# Designing a minibinder for a tRNA-uridine aminocarboxypropyltransferase

The site on this gammaproteobacterial tRNA-uridine aminocarboxypropyltransferase poses a mixed chemical problem. It is rich in arginine and lysine, yet it also holds exposed nonpolar side chains and a few acids. A binder has to cover the greasy parts without burying charges unpaired or placing like charges together.

Target sequence: MSRLACQRCLRPPSVCYCHTLEVIDNQWPVYILQHPKEAKHAIGTARIAQLSLKQCQTLIAKKPGDVELLMTNIQPLLVYPGDNSTAVNDIDPGTIQPLLFLDGSWRKTRRMLHESPWLAALPRISMVLPASRYKIRKEPHPTAVSTVEAIAGVLAALERDTQKYQPLLTTMDWMIAQQIMQMGDKTYQKNYSGS

Starting binder, a helical miniprotein of 88 residues: NDEEEFEFLMNMVDFFQENIDGISDKVIEKLKKMIRDHYEEGDFSLEKLAEKFYADVDDDEDDEEIDDLEMLFEKVYESGRYAEYNFQ

In silico complex, binder last:
């Protein structure tokens, strides 16, 4: 972040995705818990949800305990897999509650739960999500998806609307494509400048 | 072909190294070594690379370098899958 960056998406202008964003009026409020390091790098997908969803707040904390009082007052549903979770399809769509997503790798989010009993004690919902086209699938963690994919899938299921949240995924796709195109330009310069 | 896929992944590591502050050179070189070692074994693929990566990573260890390695690998893998899905 020491170079010029877009004030909204925090990415360099060459890979700024803000022109692709569509505002979505989500019915279920979304909270995203992030470590400060994740929030600063702008390579994750949680920012897409933050910029697109009308009811989305990102909570930046080094440890989950830093937001315990706030979350205890809000009493969100934790979106995370586990035997003690309620399937999203079994949730009454008329009883809207705030949702809490954990932004981080599988190892980091699992560690958050181990270290924070209050977080592990929240009522939990989960969804068997379609396998991510881009995330690793041959793991002990077959439901691992990017944060924005998890948010889009869960909100679509809770609202029974498969198309409403597709703009989130369109922005994600554009972001990744531009990263690849910018890398390709560097590869072209590298491969041809030596001749 | 395998050489083109190998070079793509190595270039993606370089791209992320230039665009992520706070990732140590040790983490970068470890990921590059894992990719290179798989390439040298032959029959190079993202699926096999991911299998090897997670076989070597300790799930229970609380280690910032392992956290950074996992984050970086996931982004490189995501980019590789995107390219396979959208640019083939």
């Amino acid at each position: 972040m020491s170079r010029l960056a877009c004030q909204r998406c925090l990415r360099p202008p060459s890979v700024c995705y803000c022109h692709t964003l569509e505002v979505i009026d989500n019915q279920w409020p979304v909270y995203i818990l992030q470590h400060p390091k994740e929030a600063k790098h702008a390579i994750g997908t949680a920012r897409i949800a933050q910029l697109s969803l009308k009811q989305c707040q990102t909570l930046i904390a080094k440890k989950p305990g830093d937001v315990e009082l706030l979350m205890t007052n809000i009493q969100p549903l934790l979106v995370y897999p586990g035997d003690n979770s309620t399937a999203v399809n079994d949730i009454d769509p008329g009883t809207i509650q705030p949702l809490l997503f954990l932004d981080g790798s599988w190892r980091k989010t699992r560690r958050m739960l181990h270290e924070s009993p209050w977080l592990a004690a929240l009522p939990r919902i989960s969804m068997v999500l379609p396998a991510s086209r881009y995330k690793i699938r041959k793991e002990p963690h077959p439901t691992a998806v990017s944060t924005v994919e998890a948010i889009a899938g869960v909100l679509a299921a809770l609202e029974r609307d498969t198309q409403k949240y597709q703009p989130l995924l369109t922005t994600m796709d554009w972001m990744i494509a531009q990263q690849i195109m910018q890398m390709g330009d560097k590869t072209y310069q590298k491969n041809y400048s030596g001749s | 072909n395998d050489e083109e896929e190998f070079e793509f992944l190595m270039n993606m590591v370089d791209f992320f190294q230039e665009n992520i502050d706070g990732i140590s050179d040790k983490v970068i070189e470890k990921l590059k070594k894992m990719i290179r070692d798989h390439y040298e074994e032959g029959d190079f693929s993202l699926e096999k690379l991911a299998e090897k990566f997670y076989a070597d990573v300790d799930d229970d260890e609380d280690d910032e370098e392992i956290d950074d390695l996992e984050m970086l690998f996931e982004k490189v893998y995501e980019s590789g899958r995107y390219a396979e899905y959208n640019f083939q």

All structures and changes in binding described here came from computation, not experiment. Each round applied one or more substitutions to the current lead and was judged against it. Substituted positions always belong to the binder.

## Round 1: positions 57, 70 and 74

Changing V to A at position 57, E to I at 70 and E to Y at 74 gave a large predicted loss. In the starting design, binder E70 hydrogen-bonded to target S105 and lay against R107, E74 paired with target K135, and V57 only grazed R107. The variant could not be placed reliably on the target, so its contacts are unknown. Removing two acids from a basic surface may have been costly, but no substitution was isolated. The starting design remained the lead.

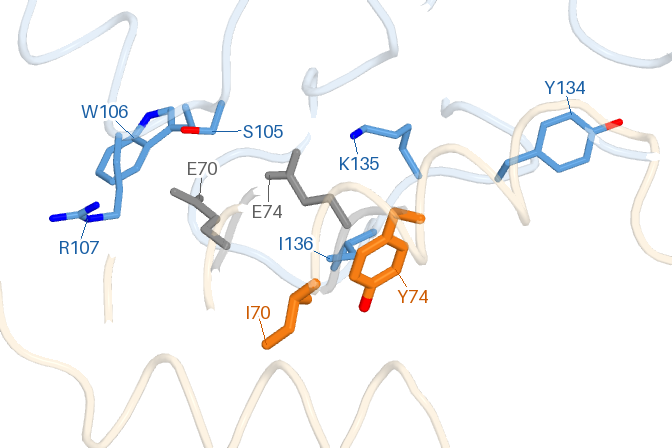
E to Y at 74 and E to I at 70, overlaid on the earlier pose near target S105, R107 and K135, with old side chains gray, new ones orange and target residues blue. Each close-up shows one of several predicted models, with close polar atoms joined by dashes; the text goes by what most predictions agree on, which may be fewer bonds.

## Round 2: positions 19 and 83

The combination of N to E at position 19 and A to V at 83 was predicted to be beneficial. Binder N19, in the first helix, had only brushed target P12 and H41, whereas E19 formed a salt bridge with target K186. Position 83 stayed marginally in touch with target I180. The new charge pair is a plausible cause, although the substitutions came together and the binder also shifted on the target. Both were carried forward.

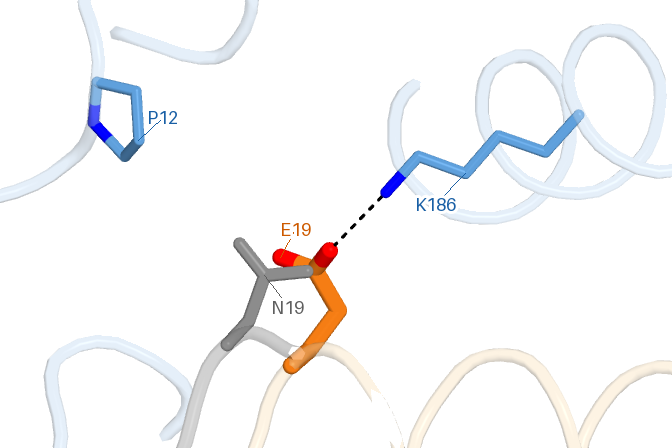
N to E at 19, with target P12 and K186.

## Round 3: positions 15, 16, 47 and 62

A variant with F to L at position 15, F to G at 16, E to D at 47 and D to A at 62 underperformed badly in silico. Binder F15 had spread across target Q179, Q182, M183 and K186, but leucine reached only Q179 and M183. G16 gave up the contact with target Q179, and D47 lost the salt bridge to R137. A62 settled against target R111, and the binder moved overall. Stripping aromatic surface from the first helix probably hurt, and glycine may also have loosened that helix.

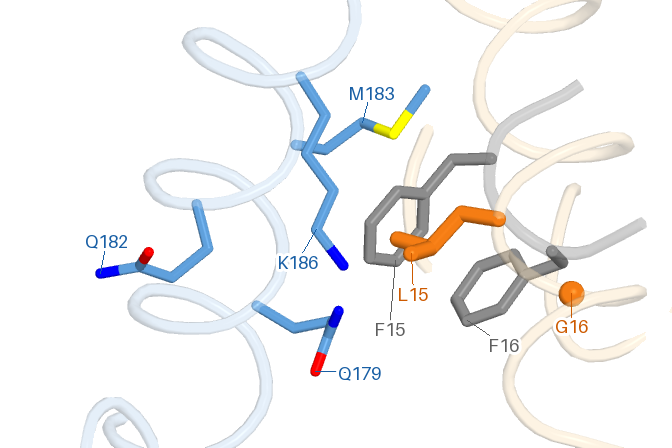
F to L at 15 and F to G at 16, with target Q179, Q182, M183 and K186.

## Round 4: position 60

On its own, D to V at position 60 produced a predicted gain. This loop residue traded a hydrogen bond with target H114 for a backbone hydrogen bond with R107. Elsewhere, binder D62 paired with target R111, E19 paired with R11 and M12 met I180, while D59 lost its hold on R107. Since the new bond at 60 used the backbone, valine may have acted by reshaping the loop. The variant became the current lead.

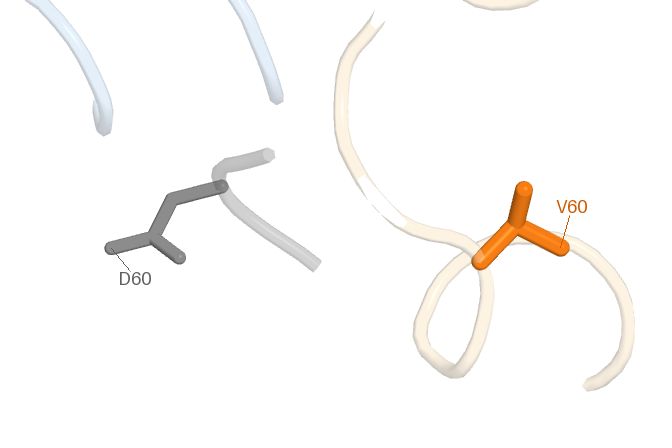
D to V at 60, with the old binder overlaid on the new pose and no target residue near enough to be drawn.

## Round 5: positions 66, 78 and 85

With I to G at position 66, E to L at 78 and Y to R at 85, the design outperformed the current lead in silico. All three lie in the fourth helix. Binder R85 formed a salt bridge with target D173, where tyrosine had rested on I136. L78 lay against target S146, replacing a glutamate that had hydrogen-bonded to it and touched M172 and I176. G66 largely withdrew from target R107, which gained binder D63 as a partner.

Target E149 and D173 make this corner locally acidic, so removing an acid and adding a base may have suited it. The credit could not be divided, and all three were kept.

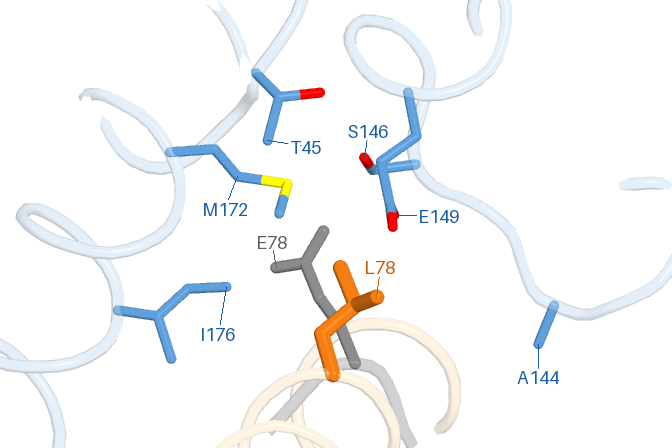
E to L at 78, with target S146, E149, M172 and I176 among its neighbors.

## Round 6: positions 19, 47, 64 and 78

Substituting E to R at position 19, E to A at 47, E to I at 64 and L to M at 78 was predicted to be deleterious. The salt bridges from binder E19 to target K186 and from E64 to K37 disappeared, and A47 made no lasting contact. M78 did reach target T45 and I176. Any benefit from that was probably outweighed by the lost charge pairs and the charge reversal near K186.

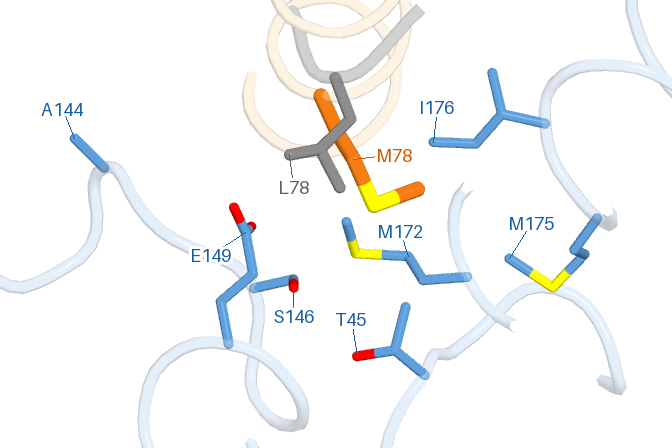
L to M at 78, with target residues including T45, S146 and I176.

## Round 7: position 81

The single substitution R to Y at position 81 was far inferior by the score. Binder R81 had formed a salt bridge with target E149. Tyrosine leaned on target R133 instead, and binder R85 ended up near that same positive charge. The size of the predicted loss suggests that pairing with E149 mattered much more than added aromatic surface.

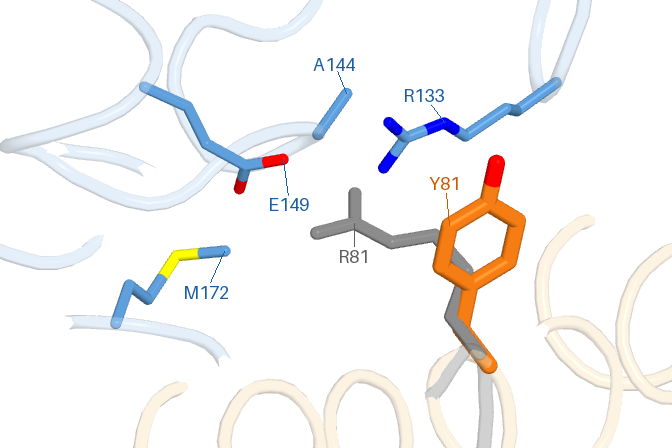
R to Y at 81, with target R133, A144, E149 and M172.

## Round 8: positions 8, 70 and 82

Together, F to M at position 8, E to F at 70 and Y to F at 82 were predicted to be very harmful. Binder F8 had covered target I180 and M183, but methionine found no stable partner. E70 had hydrogen-bonded to the backbone of target W106 and R107, which the F70 ring could not do, although E74 took over the bond to W106. F82 kept tyrosine's contacts with target D173, I176, A177 and I180. Positions 8 and 70 are therefore the likelier culprits, though neither was isolated.

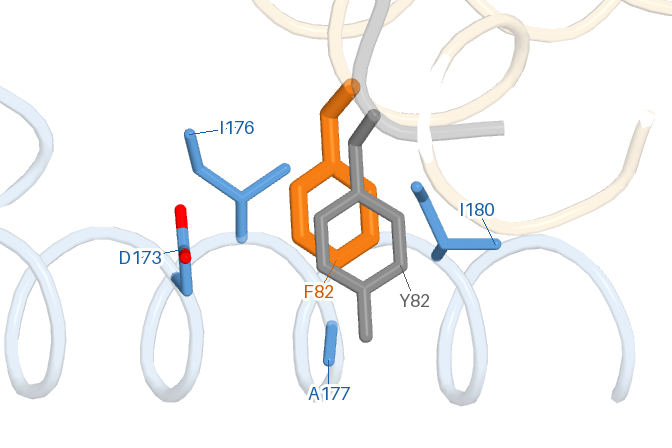
Y to F at 82, with target D173, I176, A177 and I180.

## Round 9: positions 11 and 54

A steep predicted loss followed N to Y at position 11 and Y to L at 54. Binder Y11 made less contact with target M183 than asparagine had, while L54 still touched target H141. Binder M12 also slipped off target I180. These modest contact changes do not explain so large a drop.

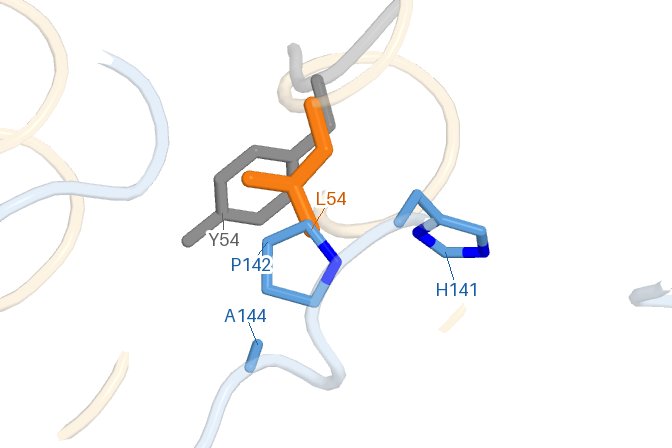
Y to L at 54, with target H141, P142 and A144.

## Round 10: positions 18, 19 and 77

The set of E to D at position 18, E to L at 19 and Y to M at 77 underperformed in silico. Binder E18 had paired with target K186 and K190, but aspartate, with the same charge on a shorter arm, reached neither. L19 exchanged its salt bridge to K186 for contact with target I43, M77 lost touch with target A144, and the pose moved. As in round 6, losing the acid at 19 accompanied a predicted loss, though again alongside other changes.

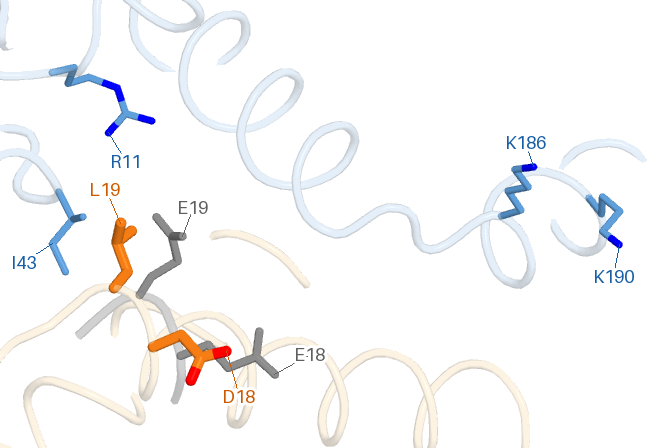
E to L at 19 and E to D at 18, with target R11, I43, K186 and K190.

## Round 11: position 78

Shortening L to V at position 78 was predicted to be harmful. Leucine had sat against target S146, whereas valine only skimmed S146, E149 and I176. Several distant contacts also lapsed, including the one between binder E64 and target K37. Valine was probably too short for this space, and its branching suits a helix less well.

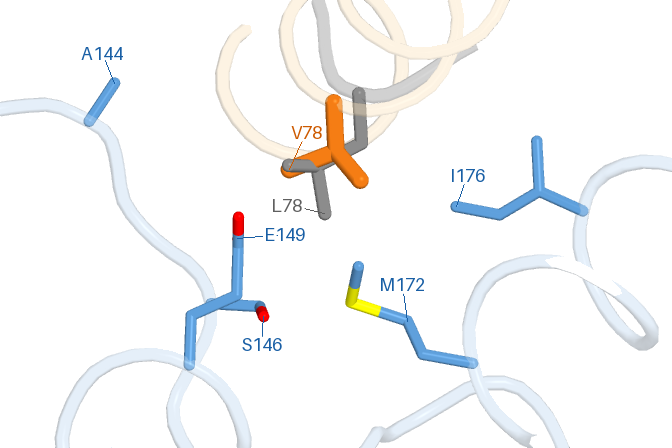
L to V at 78, with target A144, S146, E149, M172 and I176.

## Round 12: position 66

Replacing G with D at position 66 gave a predicted loss. The aspartate touched target R107 without forming a salt bridge. Binder V57 lost its backbone hydrogen bond to R107, while E61 gained such bonds to R107 and R111. Other binder acids already served R107, so one more may simply have disturbed their arrangement.

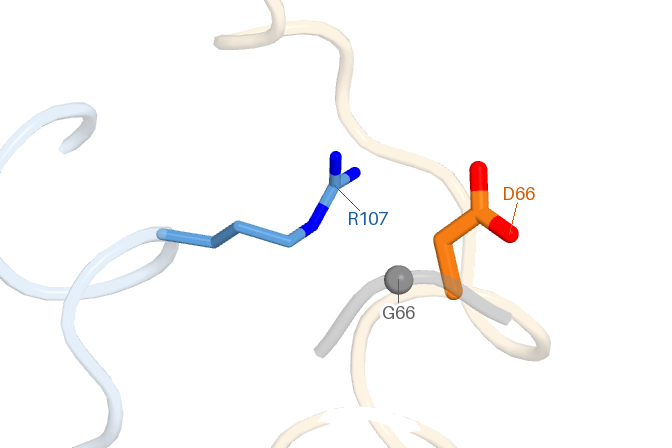
G to D at 66, with target R107.

## Round 13: positions 15 and 61

The pairing of F to W at position 15 with E to D at 61 was inferior by the score. Binder W15 retained target Q179, Q182 and M183 but missed K186, and neither acid at 61 held a lasting contact. Taken with round 3, this suggests that phenylalanine fitted better than a smaller or larger side chain, although neither was tested alone.

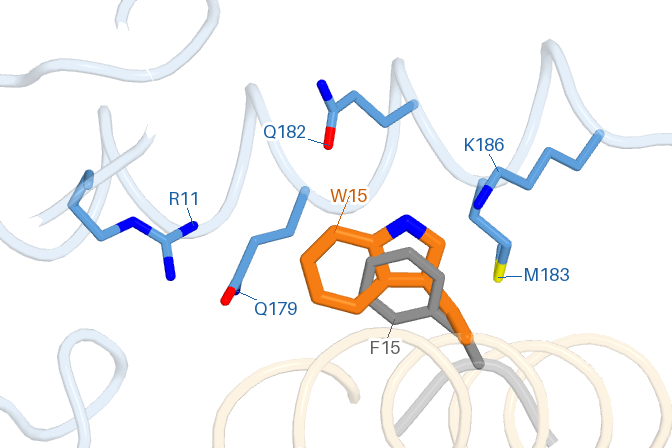
F to W at 15, with target R11, Q179, Q182, M183 and K186.

## Round 14: positions 16, 58, 75 and 87

Changing F to Y at position 16, D to E at 58, K to H at 75 and F to N at 87 was predicted to be helpful. Binder Y16 kept the ring's contacts with target I43 and Q179 and added a hydrogen bond to Q179. E58 preserved the salt bridge with target R110, H75 stayed against I43, and position 87 remained clear of the target. Binder E64 lost its pairing with target K37. The new hydrogen bond and the reduced positive charge at 75 may each have contributed. All four substitutions entered the current lead.

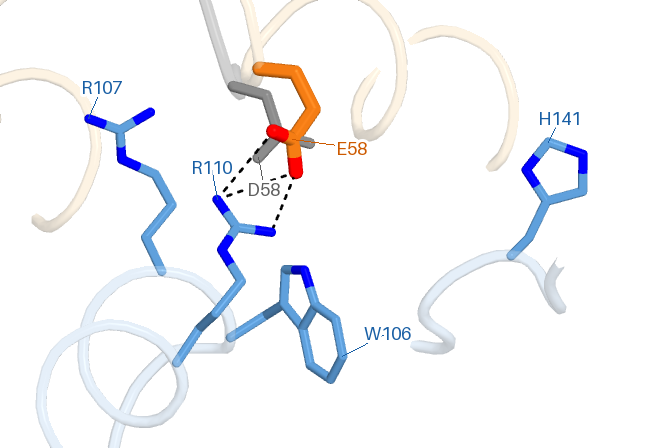
D to E at 58, with target W106, R107, R110 and H141.

## Round 15: position 70

Exchanging E for T at position 70 was predicted to be neutral. Threonine stayed against target S105 and R107 but lost the hydrogen bonds to the backbone of W106 and R107. Binder E74 picked up the bond to W106, which may have compensated. Glutamate was thus replaceable here, which cautions against blaming its removal alone for rounds 1 and 8. The current lead kept E70.

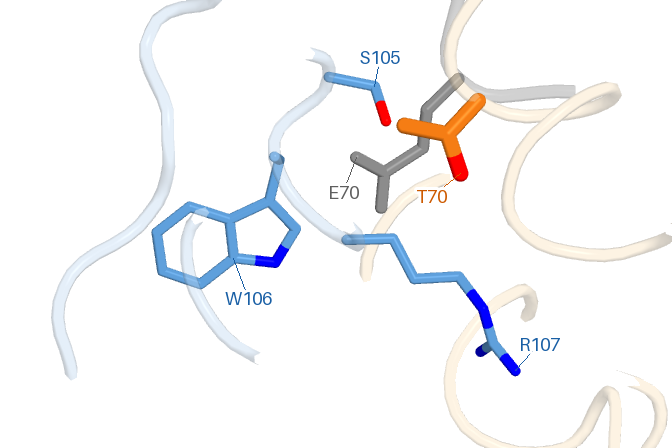
E to T at 70, with target S105, W106 and R107.

## The final design

The best design was the lead from round 14, which combined the substitutions of rounds 2, 4, 5 and 14. It far outperformed the start in silico, and its interface was modelled with confidence.

Final binder: NDEEEFEFLMNMVDFYQEEIDGISDKVIEKLKKMIRDHYEEGDFSLEKLAEKFYADVEDVEDDEEGDDLEMLFEHVYLSGRYVERNNQ

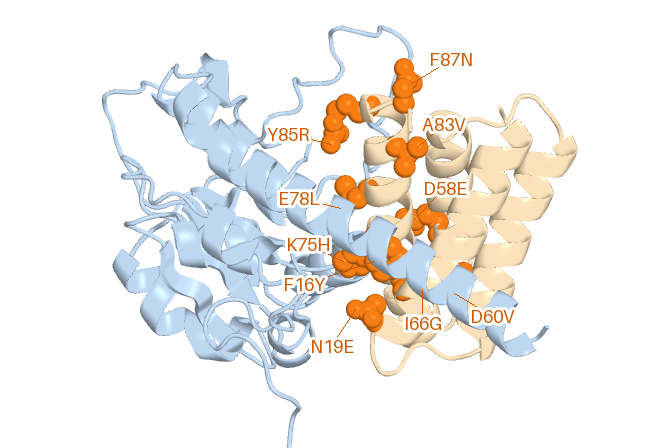
The final complex, with the target pale blue, the binder pale orange and side chains that differ from the start as orange spheres.

## What this target wants from a binder

The predictions favored nonpolar cover for the target helix bearing I176, I180 and M183, supplied by binder F8, M12, F15 and Y82. Beside it, Y16 offered both a ring and a hydrogen bond to target Q179.

They also favored charges matched to each local patch. Binder E18 and E19 met target K186, while E58, D63 and D67 served target R107, R110 and R111. The acidic corner took bases, with binder R81 on target E149 and R85 on D173. Single substitutions supported arginine over tyrosine at 81, leucine over valine at 78, and valine at 60 and glycine at 66 over aspartate. Position 70 accepted glutamate or threonine.

The predictions argued against giving up the arginine at 81 or adding acids merely because the target is basic. With less certainty, since these changes came in groups, they also disfavored shortening or removing the acids at 18 and 19, replacing phenylalanine at 8 or 15, and putting bulky nonpolar residues at 70.